The target was a bacterial DUF4143 domain-containing protein, possibly a single domain of it.

Target sequence: MRNRSGFIVGIEVKASATVTTADFKGLHKLAAACKSRFSIGLVLYDHDKIIPFGDRLYAAPVSAIWH

Starting nanobody, numbered sequentially along the chain: QVQLQESGGGLVQAGGSLRLSCTTSGLTSGLIAVSWFRQAPGEEREFVGAIIKVIDRTDYADSVKGRFTISRDNAKNTFYLQMNSLKTEDTAVYYCAAIRLPGYTGFYEPDYWGQGTQVTVSS

Predicted structure:
């Protein structure tokens, strides 16, 4: 039987107000290795917007951890 | 001083509903996600669902999708698991668990866990 025994979040921290698709390359590779246990990948950056970058990948404000 | 406390478990008939609460303390900063797991006797602990707080998104195991809903009350630092249409196979100890902000890039699993609350679904 398949059980989903894990919950994994990939995180990249970027000291910049801009993100590009290149910033997610490491998270893509790690997500593939984790398969079904992977939930979401985040680039935490220095800006105010949450921006989707494809399936289950987001740029999110580092300030959002204070909410 | 990080603490997670589950509450709201109990005995309920199949088809019924329960709402579990997970109250967090010492996690006012750096909280990335809160997740729910469950473990039935003799089985491995399994993922039920999670809320990724920083983007306000939820993720659910296929076995509970459409029946269980995770929400939060920001003012109370409390996360809820609303369980509807309960089945006897939902009988388990339910745990909440949390991921805090890491210091660097990586993969993160929950590293703070509550003590669990029993849910028993009778037929």
């Amino acid at each position: 039987m398949r059980n989903r025994s894990g919950f994994i979040v990939g995180i990249e921290v970027k000291a910049s107000a801009t993100v590009t698709t290149a910033d997610f390359k490491g998270l893509h590779k790690l997500a593939a290795a984790c398969k079904s246990r992977f939930s979401i990948g985040l680039v935490l950056y220095d800006h105010d917007k949450i921006i989707p970058f494809g399936d289950r990948l987001y740029a999110a404000p580092v300030s959002a951890i204070w909410h | 001083q990080v603490q997670l406390q589950e509450s709201g478990g109990g005995l309920v008939q199949a088809g019924g509903s329960l709402r579990l609460s997970c109250t967090t303390s010492g996690l006012t900063s750096g909280l990335i996600a809160v997740s729910w797991f469950r473990q039935a006797p003799g089985e491995e602990r399994e993922f039920v669902g999670a809320i990724i707080k920083v983007i306000d998104r939820t993720d659910y195991a296929d076995s509970v999708k459409g029946r269980f809903t995770i929400s939060r009350d920001n003012a109370k630092n409390t996360f809820y698991l609303q369980m509807n249409s309960l089945k006897t196979e939902d009988t388990a100890v339910y745990y909440c668990a949390a991921i805090r902000l890491p210091g660097y890039t990586g993969f993160y699993e929950p590293d703070y866990w509550g003590q669990g609350t029993q849910v028993t679904v009778s037929s």

All structures and effects on binding described here were computed rather than measured, and may be mistaken.

The first trial was Thr28Gly + Arg57His + Thr105Glu. In the starting binder, Thr28 of CDR1 grazed target Trp66, Arg57 of CDR2 grazed target Tyr58, and Thr105 of CDR3 lay against target Glu12 and hydrogen-bonded to it. The variant ranked about level with the start, which remained the reference, the design to beat. Gly28 made no lasting contact, and His57 rested on target Ile40. Glu105 touched target Ile11, Glu12 and Val13 and hydrogen-bonded to the Val13 backbone, but repulsion from Glu12 may have offset these gains.

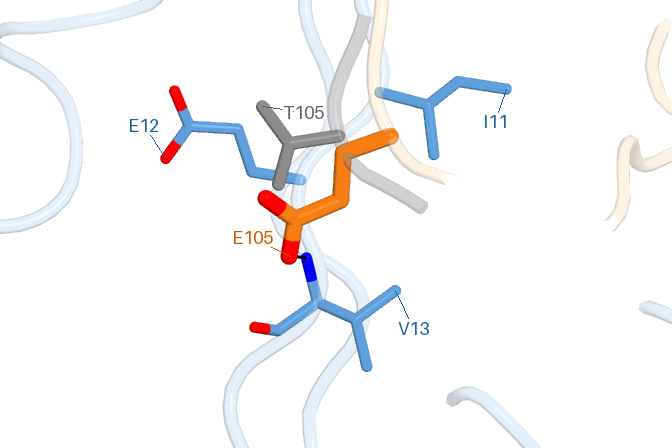
Thr105Glu beside target Ile11, Glu12 and Val13, with the old side chain in gray, the new one in orange and target residues in blue. These views use one predicted model apiece and draw its polar contacts as dashes; some don't hold up in repeat predictions, and the text doesn't count them.

Asp59Ile replaced a CDR2 residue that formed a salt bridge with target Arg4 and a hydrogen bond with target Ser39. Predicted affinity was essentially unchanged, and the mutation was not kept. Ile59 settled against target Phe7, while packing was lost between binder Phe47 and target Arg4 and between binder Ile55 and target Ile40. Exposed salt bridges often contribute little, so a hydrophobic contact may have been a fair exchange.

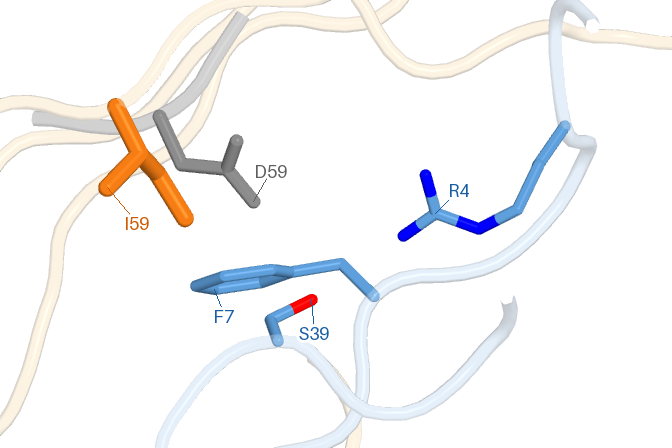
Asp59Ile with target Arg4, Phe7 and Ser39.

Ile32Tyr + Tyr104Phe + Thr105Trp altered CDR1 and CDR3 together. Binder Ile32 had packed against target Ile11, which Tyr104 only brushed, and Thr105 had engaged target Glu12. This combination ranked far worse and was discarded. The binder could no longer be placed reliably on the target. Two bulkier side chains near Ile11 and Glu12 might have crowded that edge of the site, although no single mutation could be blamed.

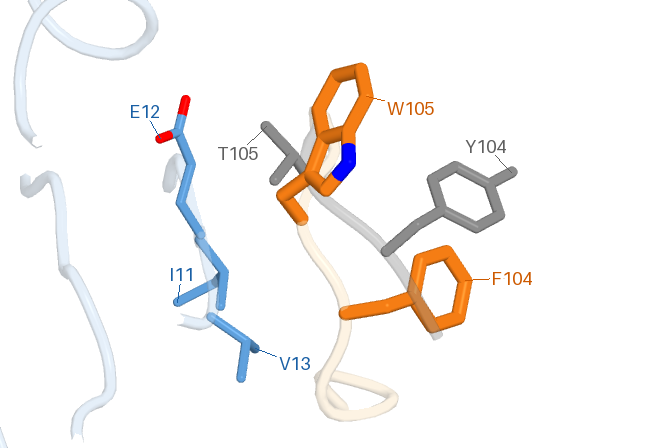
Thr105Trp and Tyr104Phe near target Ile11, Glu12 and Val13.

Phe107Ile removed a CDR3 ring that contacted target Ile8, Gly10, Leu30 and Cys34. The ranking hardly moved, so the reference stood. Of those partners, Ile107 retained only Leu30, while binder Glu109 gained a salt bridge with target Arg37. Either the ring was less useful than its reach suggested, or the new charge pair compensated.

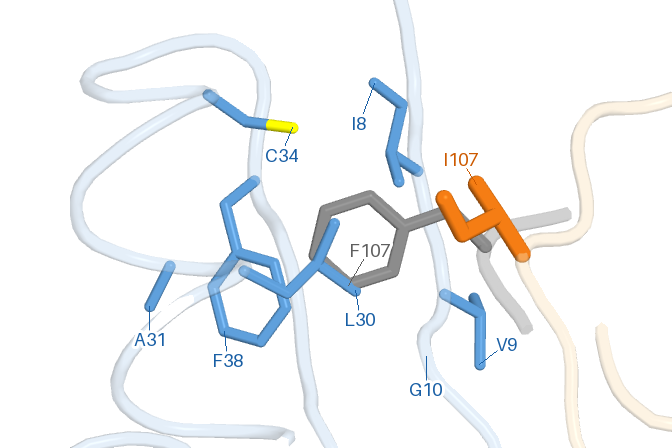
Phe107Ile among target Ile8, Val9, Gly10, Leu30, Ala31, Cys34 and Phe38.

Thr105Tyr changed only the binder residue that hydrogen-bonded to target Glu12. No appreciable shift in affinity was predicted, and threonine stayed. Tyr105 leaned on Glu12 without the hydrogen bond, and binder Phe107 lost contact with target Ile8. The bond therefore seemed dispensable, and the position could accommodate at least a single aromatic ring.

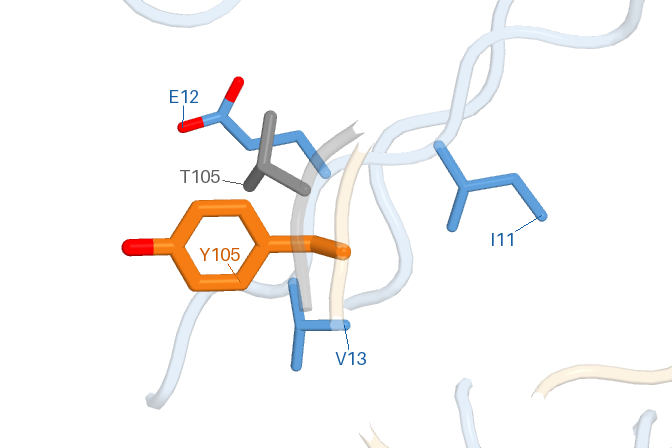
Thr105Tyr beside target Ile11, Glu12 and Val13.

In Tyr104Arg + Tyr108Lys, two CDR3 tyrosines became basic residues. Tyr104 had skimmed target Ile11, whereas Tyr108 had packed against it and shared a backbone hydrogen bond with target Val9. The pair ranked neither better nor worse and was set aside. Arg104 found no stable partner. Lys108 gave up the packing but kept the bond, which needs no particular side chain and may have been what mattered there. Elsewhere, binder Lys53 bonded to the backbone of target Ala64, binder Arg57 met target Tyr58, and binder Ile52 left target Phe7.

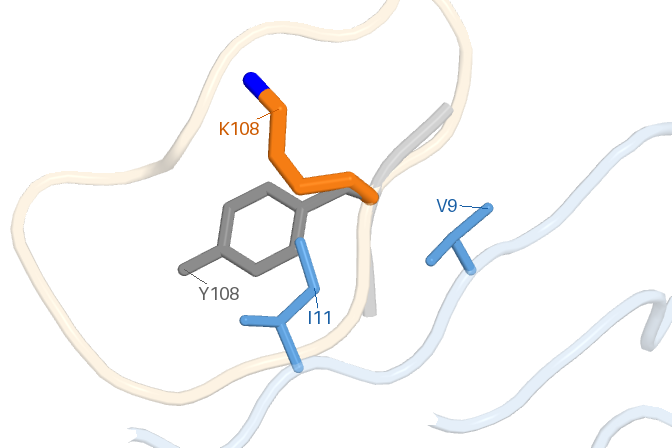
Tyr108Lys with target Val9 and Ile11.

Ser29Asn concerned a CDR1 residue resting on target Trp66. It was expected to leave affinity much as it was, and was not adopted. Asn29 rested on the same ring, suggesting that either small polar side chain sufficed. Binder Ile52 again lost contact with target Phe7, at no evident cost.

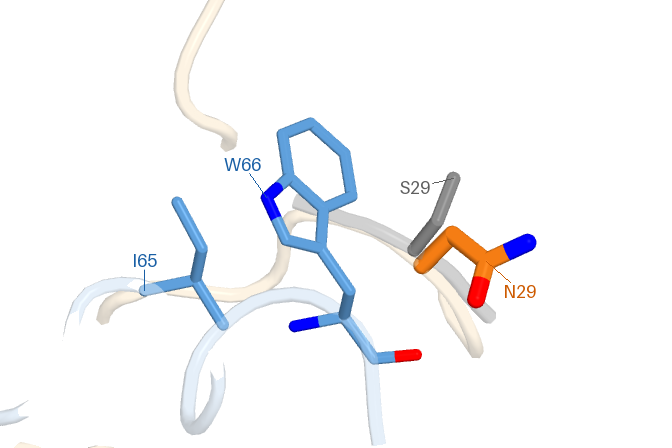
Ser29Asn near target Ile65 and Trp66.

Gly30Arg + Thr105Ile came next. Binder Gly30 shared a backbone hydrogen bond with target Ile65, and Thr105 still contacted target Glu12. With a ranking close to that of the reference, neither mutation was carried forward. Arg30 preserved the backbone bond and added packing on target Trp66, while Ile105 touched target Glu12 and Val13 without hydrogen bonding. Both positions appeared permissive, and the extra contact brought no clear benefit.

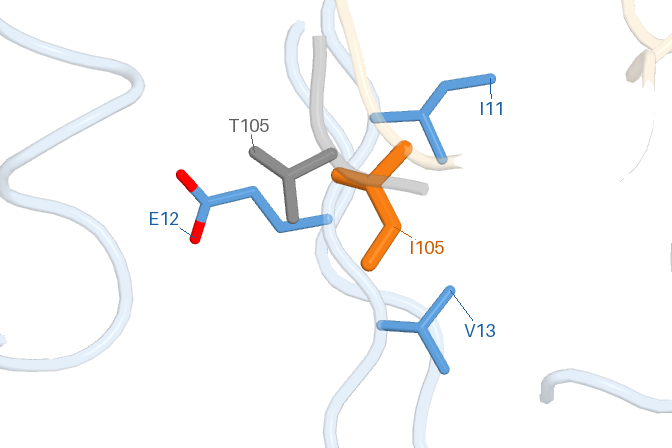
Thr105Ile beside target Ile11, Glu12 and Val13.

Ser35Lys + Gly106Asn replaced a CDR1 serine lying against target Phe7 and a CDR3 glycine whose backbone bonded to that of target Ile11. The design ranked about the same, leaving the reference in place. Lys35 kept the Phe7 contact and added a hydrogen bond to its backbone, but Asn106 had no persistent contact. Among other shifts, binder Asp59 traded its salt bridge with target Arg4 for packing on Phe7, and binder Lys53 bonded to the backbone of target Ala64. Gains and losses may have cancelled.

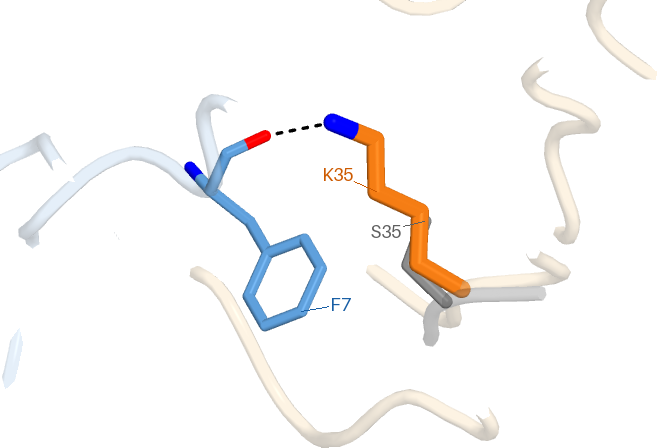
Ser35Lys against target Phe7.

Lys53Arg + Ile55Ala + Phe107Leu spanned CDR2 and CDR3. Binder Lys53 had touched target His67 and bonded to its backbone, Ile55 had sat among target Ile40, Leu42, Ile50 and Tyr58, and Phe107 had contacted target Ile8, Gly10, Leu30 and Cys34. Together the mutations were expected to enhance affinity, and this design became the reference. Arg53 bonded to the backbones of both target Ala64 and His67, as suits a guanidinium group with several donors. Leu107 kept all the former partners except Gly10. Ala55 made only slight contact, but binder Arg57 now packed against target Ile40 and Tyr58, perhaps using the vacated space. The individual contributions could not be separated.

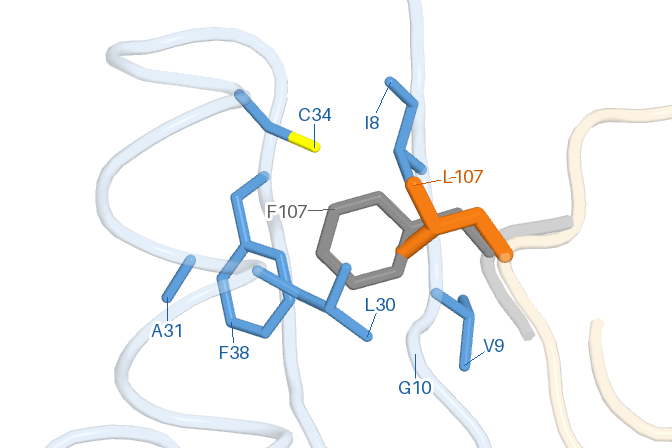
Phe107Leu among target Ile8, Val9, Gly10, Leu30, Ala31, Cys34 and Phe38.

Ser29Met + Ala50Met + Val54Gly was built on this new reference, in which binder Ser29 contacted target Trp66, Ala50 contacted target Phe7, and Val54 contacted target Ala64 and Ile65. A large reduction in affinity was predicted, and the variant was dropped. No dependable binding pose emerged. Methionine at position 50 may have crowded Phe7, or glycine at 54 may have removed needed packing and loosened CDR2, but the trial could not single out a cause.

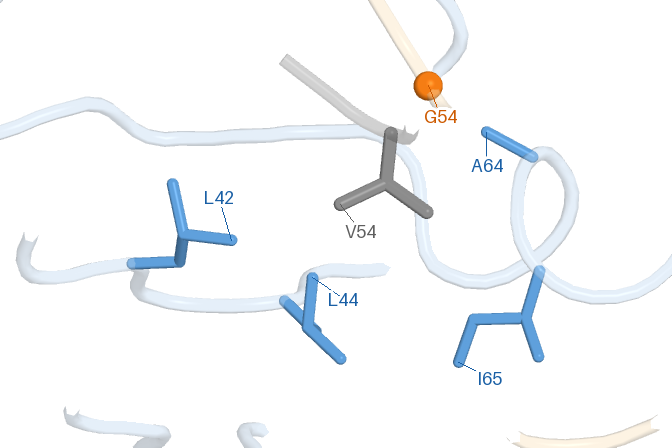
Val54Gly laid onto the earlier design's pose, with target Leu42, Leu44, Ala64 and Ile65.

Ile52Tyr + Tyr104Ser changed a CDR2 residue packed against target Phe7 and Ile40 and a CDR3 residue that grazed target Ile11 and Val13. The result ranked worse and was not retained. Both replacements kept their predecessors' partners, but the surroundings shifted. Binder Val54 gained target Leu42 and Ala60, and binder Ala55 gained target Tyr58. Meanwhile, framework Phe37 and Phe47 lost packing on target Gly6 and Arg4, respectively, and binder Arg53 lost its bond to target Ala64. The larger Tyr52 plausibly disturbed the fit, though Ser104 could not be ruled out.

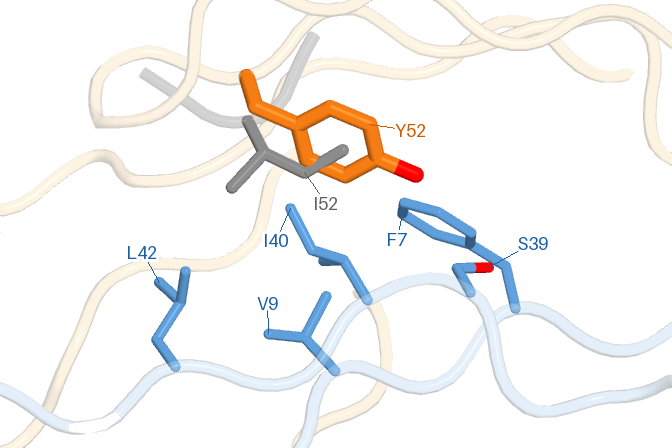
Ile52Tyr with target Phe7, Val9, Ser39, Ile40 and Leu42.

Tyr104Arg + Leu107Pro returned to CDR3, where Tyr104 lightly touched target Ile11 and Val13, and Leu107 packed against target Ile8, Leu30 and Cys34. This pair ranked better and was adopted as the reference. Arg104 merely brushed Ile11, Pro107 retained only Leu30, and binder Ala55 gained packing on target Leu42. Since the mutated residues made fewer contacts, proline may have helped by stiffening the loop in a suitable shape. Tyr104Arg had brought no gain alongside Tyr108Lys, but neither mutation was tested alone.

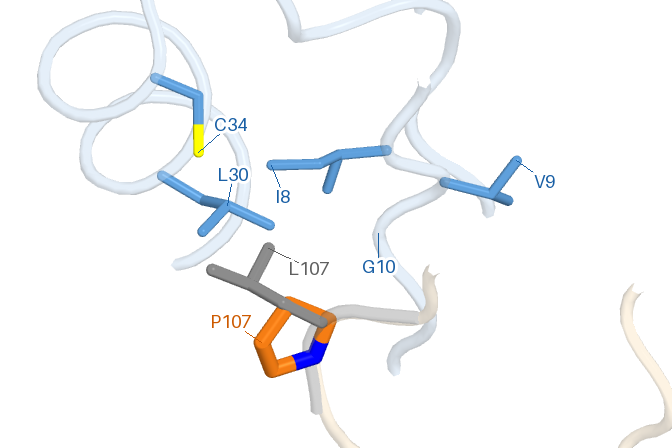
Leu107Pro among target Ile8, Val9, Gly10, Leu30 and Cys34.

Val54Phe enlarged the CDR2 side chain that lay against target Ala64 and Ile65. On its own it was expected to reduce affinity sharply, so valine remained. Phe54 touched the same two residues, but binder Ile52 lost target Phe7, binder Ala55 lost target Leu42, and binder Arg57 came close to the like charge of target Arg56. The ring was probably too large for this spot and displaced the loop.

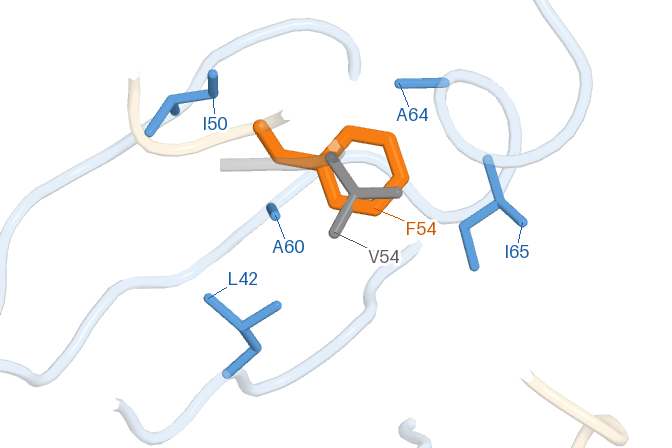
Val54Phe with target Leu42, Ile50, Ala60, Ala64 and Ile65.

Pro102Val affected a CDR3 residue that had touched target Ile11 at the start but no longer had a consistent partner. The mutation was expected to enhance affinity and entered the reference. Val102 had no consistent partner either, so contacts did not explain the gain; an effect on loop conformation was possible.

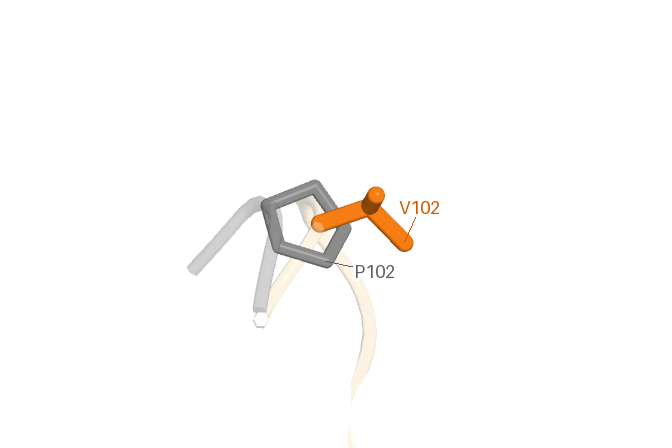
Pro102Val, with no target residue close enough to be drawn.

Val54Asn + Thr105Trp + Gly106Met altered binder residues that, respectively, packed against target Ala64 and Ile65, touched target Glu12, and bonded to the backbone of target Ile11. The variant ranked far worse and was rejected. It could not be positioned with confidence. A polar amide would be a poor match for Ala64 and Ile65, and adjacent bulky residues could have distorted CDR3. Both Val54 replacement and Thr105Trp had featured in earlier losses, so the cause remained unresolved.

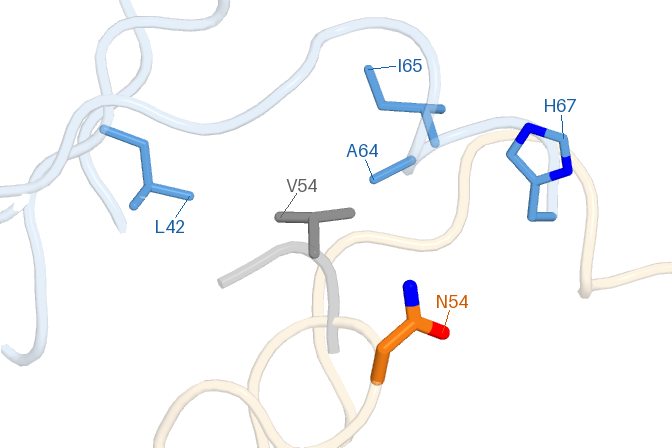
Val54Asn laid onto the earlier design's pose, with target Leu42, Ala64, Ile65 and His67.

The best design overall carried Lys53Arg + Ile55Ala + Pro102Val + Tyr104Arg + Phe107Pro. It ranked far better than the start, with a confidently predicted interface.

Final sequence: QVQLQESGGGLVQAGGSLRLSCTTSGLTSGLIAVSWFRQAPGEEREFVGAIIRVADRTDYADSVKGRFTISRDNAKNTFYLQMNSLKTEDTAVYYCAAIRLVGRTGPYEPDYWGQGTQVTVSS

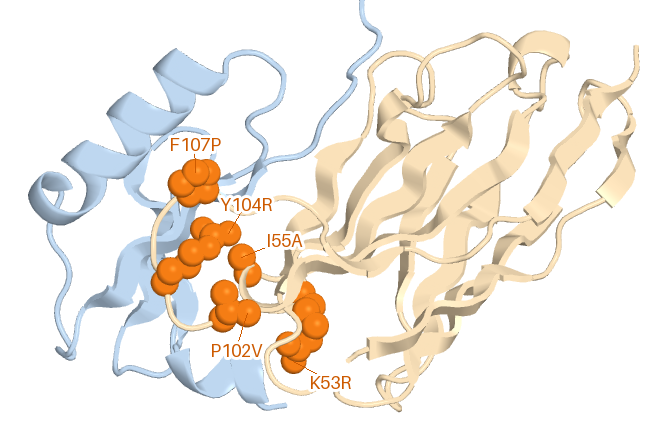
The whole final complex, with the target in pale blue, the binder in pale orange and side chains that differ from the start as orange spheres.

The predictions favored a binder that enclosed target Phe7 with small or hydrophobic side chains, supplied here by Ala33, Ser35, Phe37, Phe47, Ala50, Ile52, Ile99 and Pro110. Backbone hydrogen bonds joined binder Gly30, Phe47, Gly106 and Tyr108 to target Ile65, Arg4, Ile11 and Val9, respectively. In CDR2, the preferred arrangement was a compact, nonpolar Val54 against target Ala64 and Ile65, flanked by Arg53 bonding to the target backbone and a small Ala55 on target Leu42, with Arg57 on target Ile40 and Tyr58. In CDR3, Pro107 against target Leu30 accompanied Arg104, and valine outranked proline at 102. Of the retained mutations, only Pro102Val was shown to help by itself.

Binder position 105 tolerated varied chemistry, and the salt bridge from binder Asp59 appeared replaceable. The predictions argued most directly against a bulky ring at binder position 54. Glycine or asparagine there, tyrosine at 32 or 52, methionine at 50 or 106, and tryptophan at 105 were suspect only as parts of poorly ranked combinations. Overall, the predictions favored side chains sized to preserve the fit of the loops over those that simply added bulk.